Engineer: This site on a methyltransferase type 11 domain-containing protein mixes nonpolar helical surface with charged side chains and exposed backbone. A binder has to cover the greasy parts while giving polar groups a substitute for the water they lose.

The target sequence is: MGIFSHKFLQGREMKKFLHVGCGPKNKEQTTVVFNSDEWEEVRLDIDESVKPDIIASLNDLSVIEDGSYDAIFSSHNIEHLFPHEVDIALKEFNRVLNKNGYLLITCPDLKAVAKFVAEDKLLDILYESPAGPITPLDVLFGHRASLQQGNLYMAHKCGFTRSVLLGLMSTAGFKALTGAERPNTFDLWAIGTKNDELLPADTADMLKEHLNITDDTNVTYD

The starting design, a helical minibinder of 63 residues, is: MTEEELERRFLESLEKLERMREAGELTPREYEEFVRNAVSDYEAVLRWIRAARRARRRGRRRR

Predicted starting complex, target first:
């Protein structure tokens, strides 16, 4: 299927996105936009056992040339870095994106979870996931079942709110910024462009497309 | 990014959203949601910029 679409796309470059911290996932497990014949996925992870295309740490992407990607997808990944490493990673994300590129990033929403902690509900179930029930403790410090099995990369070393995430992206040089809080999964989504030719109105529309929002969807943008 | 640049881009974005509404590219509900979100994002980044400025002032006094 992809081969025929590539040929009919004028024999020219498909758009290419870097899936950082991909784990065992592939592009059909990203967003509806990236899961298409128009996008080529390059998988990056520090864990060679998930067979990424590139084995690297997020804070040392020196094997990747400047301006070589049209997009970066980082899903539930930066919370596994120390705060100072997050700054390094975001600057590297900015460096490897081409002029028209953008970063799409997700992480846990610390603010949304913290109010449950304040009510002494640390172990209450927030929602069900394919990996089992998720509690505030899991969101704050990492999924306990994964940690029990020895996957220590899943430990959380940093946390984010919407303003901190957007601020860190701004500091790293990203321009047209849009964020979203998803109330049912307690996570943050954010998008930011490398250049300043787009406006937040444009990235709001792009984020809506990635989230596949319809009139029936309850995603908040505030 | 400076506060002035952030504000300019925020205002330009609001103007673009209004043009999109006038052109029928956004429903009235979508327009209201996008405007609320734009305000929230602007305020979030502004808060960040001001917090960073305060931290730099404390560092200079100690040095």
């Amino acid at each position: 299927m992809g081969i025929f679409s590539h040929k009919f796309l004028q024999g020219r470059e498909m758009k290419k996105f870097l899936h950082v911290g991909c784990g065992p996932k592939n592009k059909e497990q990203t967003t509806v936009v990236f899961n298409s014949d128009e996008w080529e996925e390059v998988r990056l992870d520090i864990d060679e056992s998930v067979k990424p295309d590139i084995i690297a740490s997020l804070n040392d992407l020196s094997v990747i040339e400047d301006g070589s990607y049209d997009a970066i997808f980082s899903s539930h990944n930066i919370e596994h870095l120390f705060p100072h490493e997050v700054d390094i990673a975001l600057k590297e994300f900015n460096r490897v994106l081409n002029k028209n590129g953008y970063l799409l990033i997700t992480c846990p929403d610390l603010k949304a979870v913290a109010k449950f902690v304040a009510e002494d509900k640390l172990l209450d179930i927030l929602y069900e996931s394919p990996a089992g029930p998720i509690t505030p403790l899991d969101v704050l410090f990492g999924h306990r079942a994964s940690l029990q099995q020895g996957n220590l990369y899943m430990a959380h070393k940093c946390g984010f709110t919407r303003s901190v995430l957007l601020g860190l992206m701004s500091t790293a040089g990203f321009k047209a910024l849009t964020g979203a809080e998803r109330p049912n999964t307690f996570d943050l989504w954010a998008i930011g462009t490398k250049n300043d030719e787009l406006l937040p109105a444009d990235t709001a529309d792009m984020l809506k497309e990635h989230l596949n929002i319809t009139d029936d969807t309850n995603v908040t943008y505030d | 990014m400076t506060e002035e640049e952030l504000e300019r881009r925020f205002l330009e974005s609001l103007e673009k959203l209004e043009r999109m509404r006038e052109a029928g590219e956004l429903t009235p509900r979508e327009y209201e949601e996008f405007v609320r979100n734009a305000v929230s994002d602007y305020e979030a980044v502004l808060r960040w910029i001001r917090a960073a400025r305060r931290a730099r002032r404390r560092g200079r006094r100690r040095r």

Analyst: Every structure and binding outcome here is a computed prediction, with no measurement behind it. Each round is compared with the baseline, the best design up to that point.

Engineer: The first round changes binder Asp41 to Asn, in helix 2. The aspartate forms a salt bridge with target Arg162, rests against Leu166 and Thr178, and hydrogen-bonds to the Gly179 backbone. Can the edit be regarded as beneficial?

Analyst: No, it is predicted to be highly detrimental. The variant has no reliable bound pose, so its contacts can't be read. Asparagine is nearly the same size but neutral, which suggests that the charge facing target Arg162 matters.

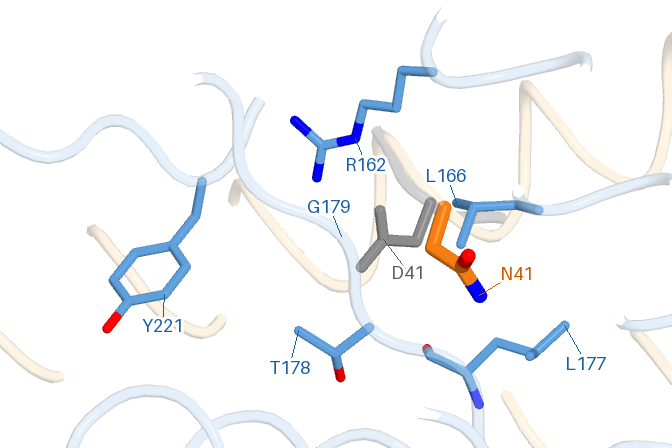
Binder Asp41 to Asn, overlaid on the baseline pose, with the old side chain gray, the new one orange, and target residues including Arg162, Thr178 and Gly179 blue. Each close-up shows one of several predicted models, with close polar atoms joined by dashes; the discussion ignores those that don't recur across predictions.

Engineer: Binder Phe34, in helix 2, lies against target Ala204, Asp205 and Lys208. Does Phe34 to Leu hurt or help binding?

Analyst: It hurts predicted binding badly, and the binder's placement becomes uncertain. Leucine is still hydrophobic, but probably can't cover that target helix as the broad, flat ring does.

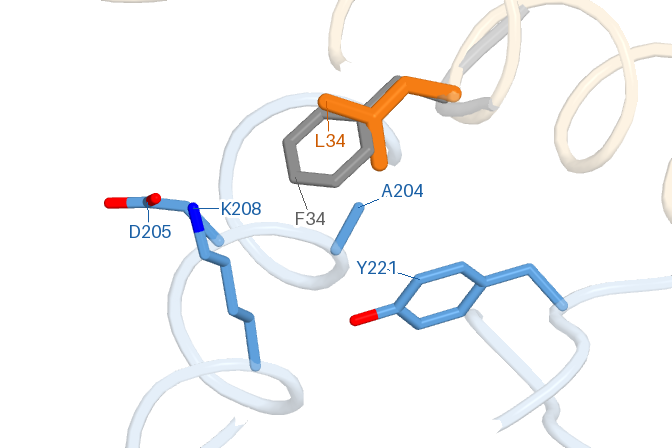
Binder Phe34 to Leu, overlaid on the baseline pose beside target Ala204, Asp205 and Lys208.

Engineer: Farther along helix 2, Trp48 sits on target Val164, Gly167 and Leu168, with hydrogen bonds to the Gly167 backbone and Thr171. Does Trp48 to Val make a better binder?

Analyst: No, a far worse one in the prediction, with no convincing complex. A glycine leaves room on a helix for a large ring to lie close. Valine likely leaves that space empty, and its side chain can't hydrogen-bond.

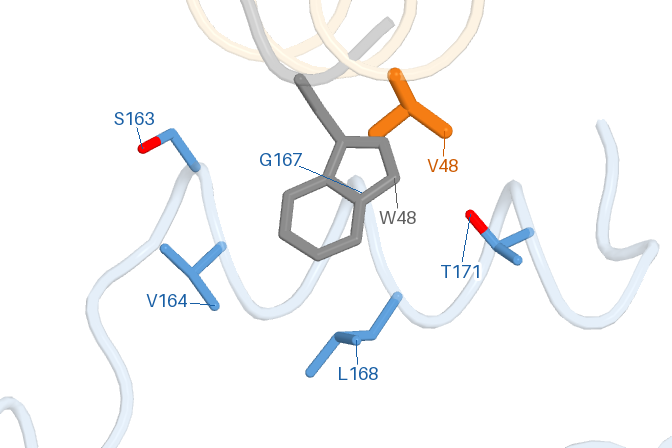
Binder Trp48 to Val, with target Val164, Gly167, Leu168 and Thr171.

Engineer: Binder Ser40, also in helix 2, only grazes target Arg162 and Asp222. Is Ser40 to Asn beneficial for engaging the target?

Analyst: No, the computed effect is strongly detrimental, and no dependable pose emerges. Serine's faint contacts don't explain so large a loss.

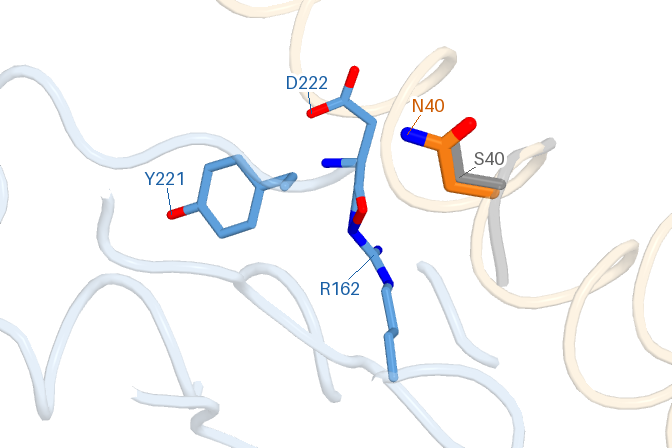
Binder Ser40 to Asn, overlaid on the baseline pose near target Arg162, Tyr221 and Asp222.

Engineer: Early in helix 2, Glu30 makes a salt bridge with target Lys208. Say whether Glu30 to Asp hurts or helps.

Analyst: It hurts, by a wide predicted margin, leaving the binding mode unresolved. The charge is unchanged, so the shorter reach may be responsible, or aspartate's poorer fit within a helix.

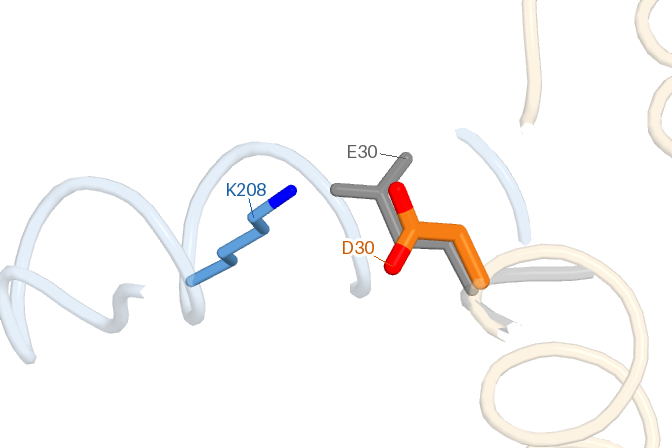
Binder Glu30 to Asp, overlaid on the baseline pose beside target Lys208.

Engineer: Binder Asn37, midway along helix 2, hydrogen-bonds to target Arg162 and the Gly179 backbone, and touches Tyr221. Does Asn37 to Val improve the binder?

Analyst: No, it is expected to bind much worse and can't be placed with confidence. Valine's side chain neither donates nor accepts hydrogen bonds, so it would probably cover polar target groups without satisfying them.

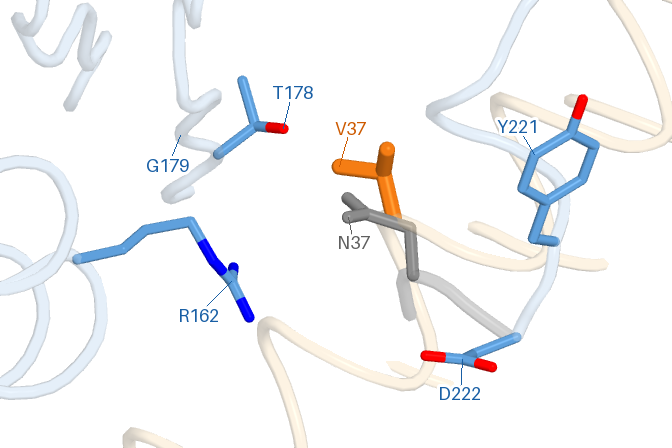
Binder Asn37 to Val, with target Arg162, Gly179 and Tyr221.

Engineer: Back to binder Ser40 and its glancing contact with target Arg162 and Asp222. Can Ser40 to Glu be considered beneficial?

Analyst: Yes, it is predicted to be beneficial. Glu40 forms a salt bridge with target Arg162, which binder Asp41 already engages. Glutamate offers reach and negative charge that asparagine lacks, plausibly explaining their opposite outcomes. Glu40 joins the baseline.

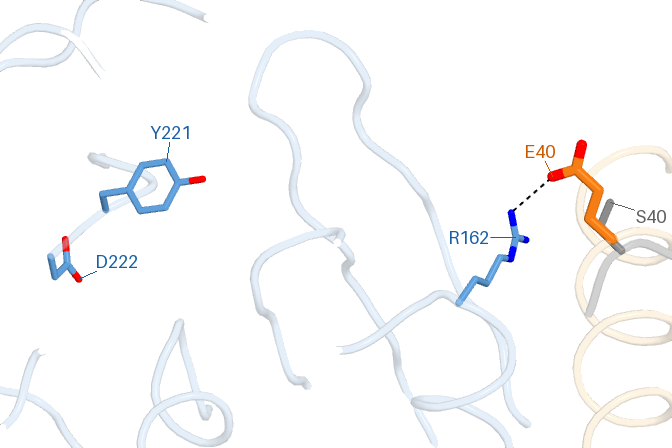
Binder Ser40 to Glu, with target Arg162, Tyr221 and Asp222.

Engineer: In that baseline, Val45 of helix 2 touches target Leu166. Does Val45 to Phe help or hurt?

Analyst: It hurts modelled binding severely, with no trustworthy pose to inspect. The neighbor is nonpolar, but a rigid aromatic ring may be too bulky for the space beside it.

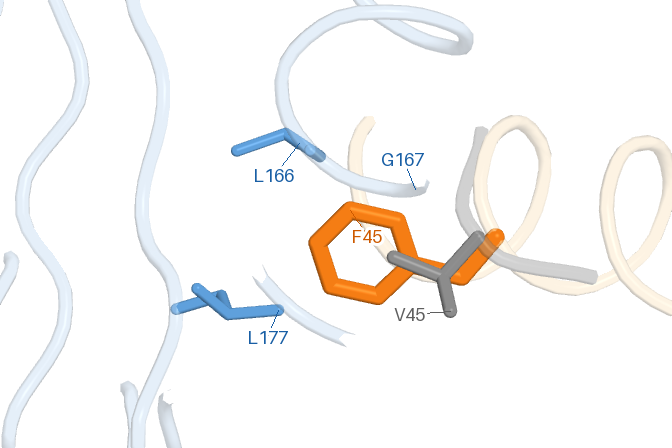
Binder Val45 to Phe, overlaid on the baseline pose near target Leu166, Gly167 and Leu177.

Engineer: Binder Phe34 still covers target Ala204, Asp205 and Lys208. Does Phe34 to Tyr give a better binder?

Analyst: No, a much worse one by prediction, and the complex is poorly defined. The added hydroxyl may crowd the target or be buried without a partner. Together with the leucine result, this suggests a need for an unadorned aromatic ring.

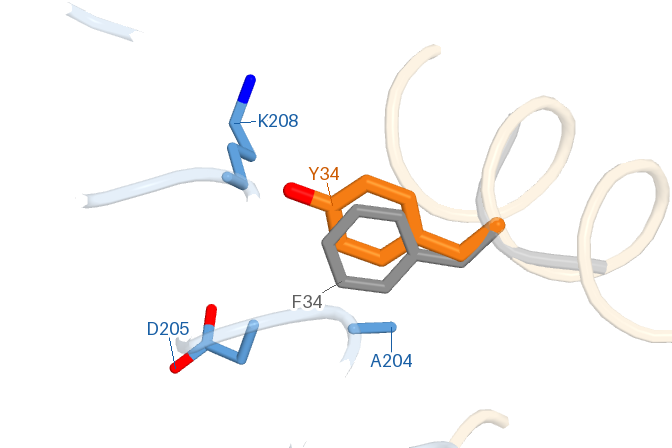
Binder Phe34 to Tyr, overlaid on the baseline pose beside target Ala204, Asp205 and Lys208.

Engineer: Take binder Val45 to Met, again replacing the side chain that meets target Leu166. Is that beneficial?

Analyst: No, it is computed to be very detrimental, and the binder finds no clear position. Methionine is nonpolar, but its long, flexible chain may fit poorly or be costly to hold still.

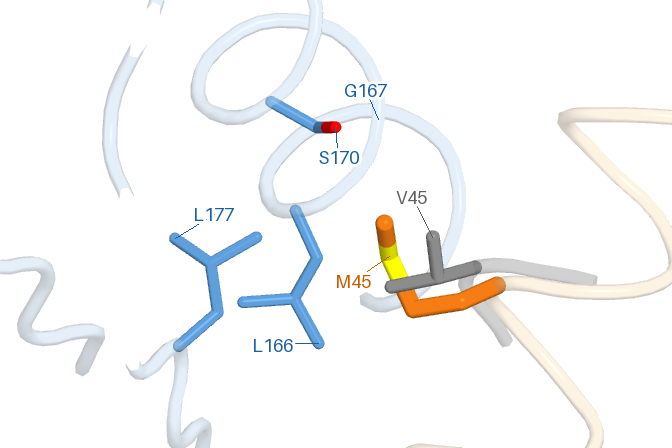
Binder Val45 to Met, overlaid on the baseline pose near target Leu166, Ser170 and Leu177.

Engineer: Binder Asn37 now hydrogen-bonds to target Arg162 through both backbone and side chain, and also to the Gly179 backbone. Does Asn37 to Glu hurt or help?

Analyst: It hurts greatly in the prediction, which offers no credible pose. Being near an arginine is apparently not enough to suit an acid. Glutamate is longer and lacks the amide's hydrogen-bond donor, so, like valine, it probably can't reproduce asparagine's bonding.

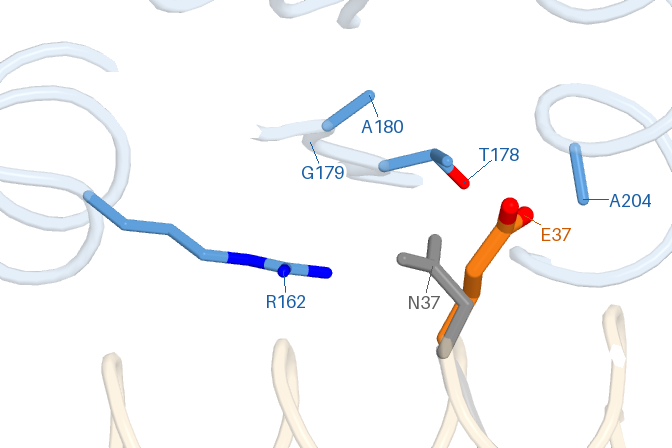
Binder Asn37 to Glu, overlaid on the baseline pose near target Arg162, Thr178 and Gly179.

Engineer: Binder Trp48 retains its packing on target Val164, Gly167 and Leu168 and its hydrogen bonds to Gly167 and Thr171. Does Trp48 to Leu make the binder better?

Analyst: No, predicted binding is far worse, with no settled arrangement. Leucine is larger than valine and better suited to helices, so the likely shortfall they share is the missing indole, with its flat face and NH group.

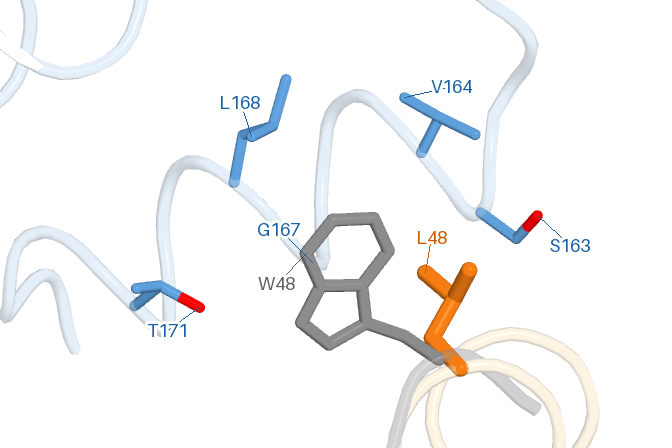
Binder Trp48 to Leu, overlaid on the baseline pose beside target Val164, Gly167, Leu168 and Thr171.

Engineer: In binder helix 1, Ser13 touches target Pro200 and hydrogen-bonds to the Ala201 backbone. Can Ser13 to Val be regarded as beneficial?

Analyst: No, it is expected to be sharply detrimental, and the docking becomes unreliable. Those target residues begin a helix, where backbone groups lack their usual partners. A small hydroxyl can serve as one, whereas valine can't and may also crowd the proline.

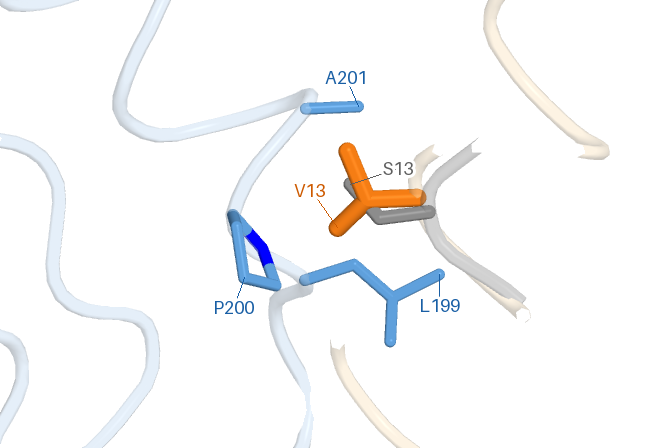
Binder Ser13 to Val, overlaid on the baseline pose near target Leu199, Pro200 and Ala201.

Engineer: This round changes binder Val45 to Leu, where the valine leans on target Leu166. Say whether it hurts or helps.

Analyst: It helps predicted binding. Leu45 keeps the contact with target Leu166 and also reaches Leu177. Since phenylalanine and methionine both do poorly, the gain probably reflects leucine's particular length and branching more than added hydrophobic bulk. The baseline now carries Glu40 and Leu45.

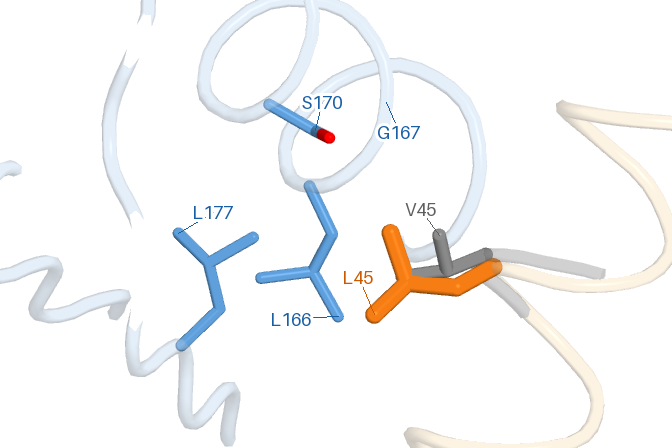
Binder Val45 to Leu, with target Leu166, Ser170 and Leu177.

Engineer: With Leu45 a turn away, binder Trp48 to Leu comes up again. The tryptophan still lies across target Val164, Gly167 and Leu168, hydrogen-bonded to Gly167 and Thr171. Does the edit make a better binder in this setting?

Analyst: No, the modelled binder is again far worse and lacks a well-defined pose. The extra packing nearby doesn't appear to make the indole dispensable.

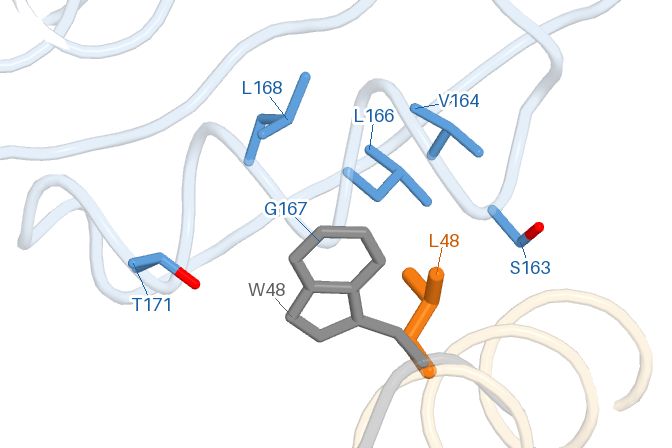
Binder Trp48 to Leu, overlaid on the baseline pose near target Val164, Leu166, Gly167, Leu168 and Thr171.

Engineer: Binder Ala52, a turn beyond Trp48 in helix 2, has no lasting contact with the target. Is Ala52 to Arg beneficial?

Analyst: Yes, it is predicted to be beneficial, although Arg52 makes no lasting contact either. Elsewhere, binder Asn37 and Asp41 gain hydrogen bonds to target Thr178, and binder Arg9 gains packing against target Leu199. Binder Ser13 loses its packing on target Pro200, as does binder Lys16 on target Ala201 and Asp202. The contacts don't establish a cause, and the effect may be indirect. Arg52 enters the baseline.

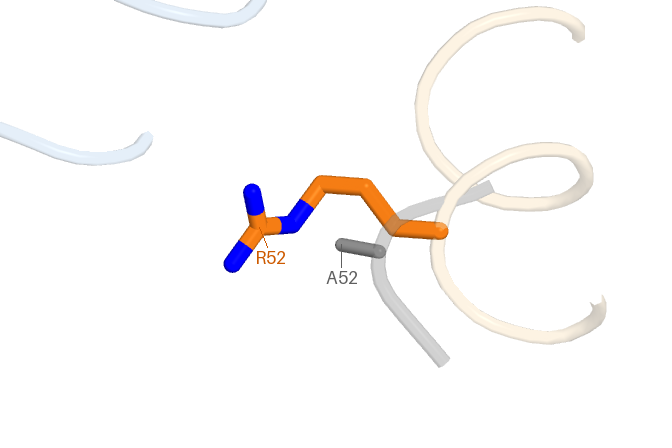
Binder Ala52 to Arg, with no target residue close enough to be drawn.

Engineer: Which design comes out best overall?

Analyst: The one combining Ser40 to Glu, Val45 to Leu and Ala52 to Arg. It is predicted to bind far better than the start, and its interface is modelled with confidence.

Its sequence is: MTEEELERRFLESLEKLERMREAGELTPREYEEFVRNAVEDYEALLRWIRARRRARRRGRRRR

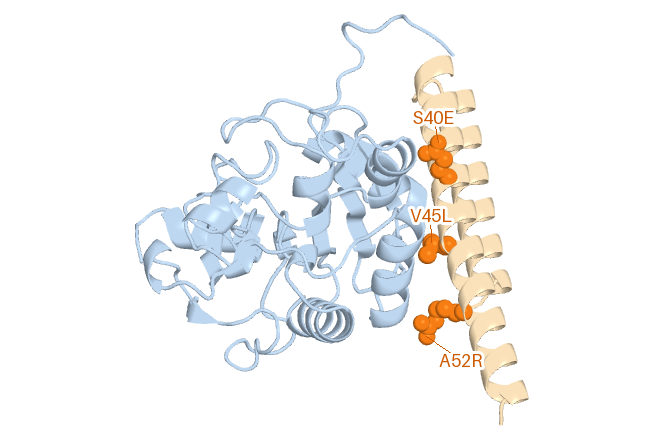
The whole final complex, with the target pale blue, the binder pale orange, and binder Glu40, Leu45 and Arg52 as orange spheres.

Engineer: So what does this target want from a binder?

Analyst: The predictions favor a polar center on helix 2. Binder Asp41 and Glu40 supply negative charge to target Arg162, while the short amide of binder Asn37 hydrogen-bonds to target Arg162 and Thr178. Closely fitted hydrophobic side chains flank that center: Phe34 against target Ala204 and Asp205, Leu45 against target Leu166 and Leu177, and Trp48 over target Gly167. Arginine is preferred to alanine at binder position 52, for unclear reasons.

On helix 1, they favor the small hydroxyl of Ser13 at the target's Ala201 backbone. Binder Arg9 bonds to the backbone of target Asp196 and Leu198, and binder Lys16 pairs with target Asp202, though no edit tests either. At binder position 30, glutamate beats aspartate, but in the final model it lacks the salt bridge to target Lys208 and sits near the like-charged Asp215, so its role is less certain.

The predictions argue against neutralizing binder Asp41, placing asparagine at 40, replacing the hydrogen-bonding side chains at 13 and 37, or trading the rings at 34 and 48 for smaller aliphatic groups. They also disfavor tyrosine at 34 and phenylalanine or methionine at 45, where the shape of a side chain seems to matter as much as its chemical class.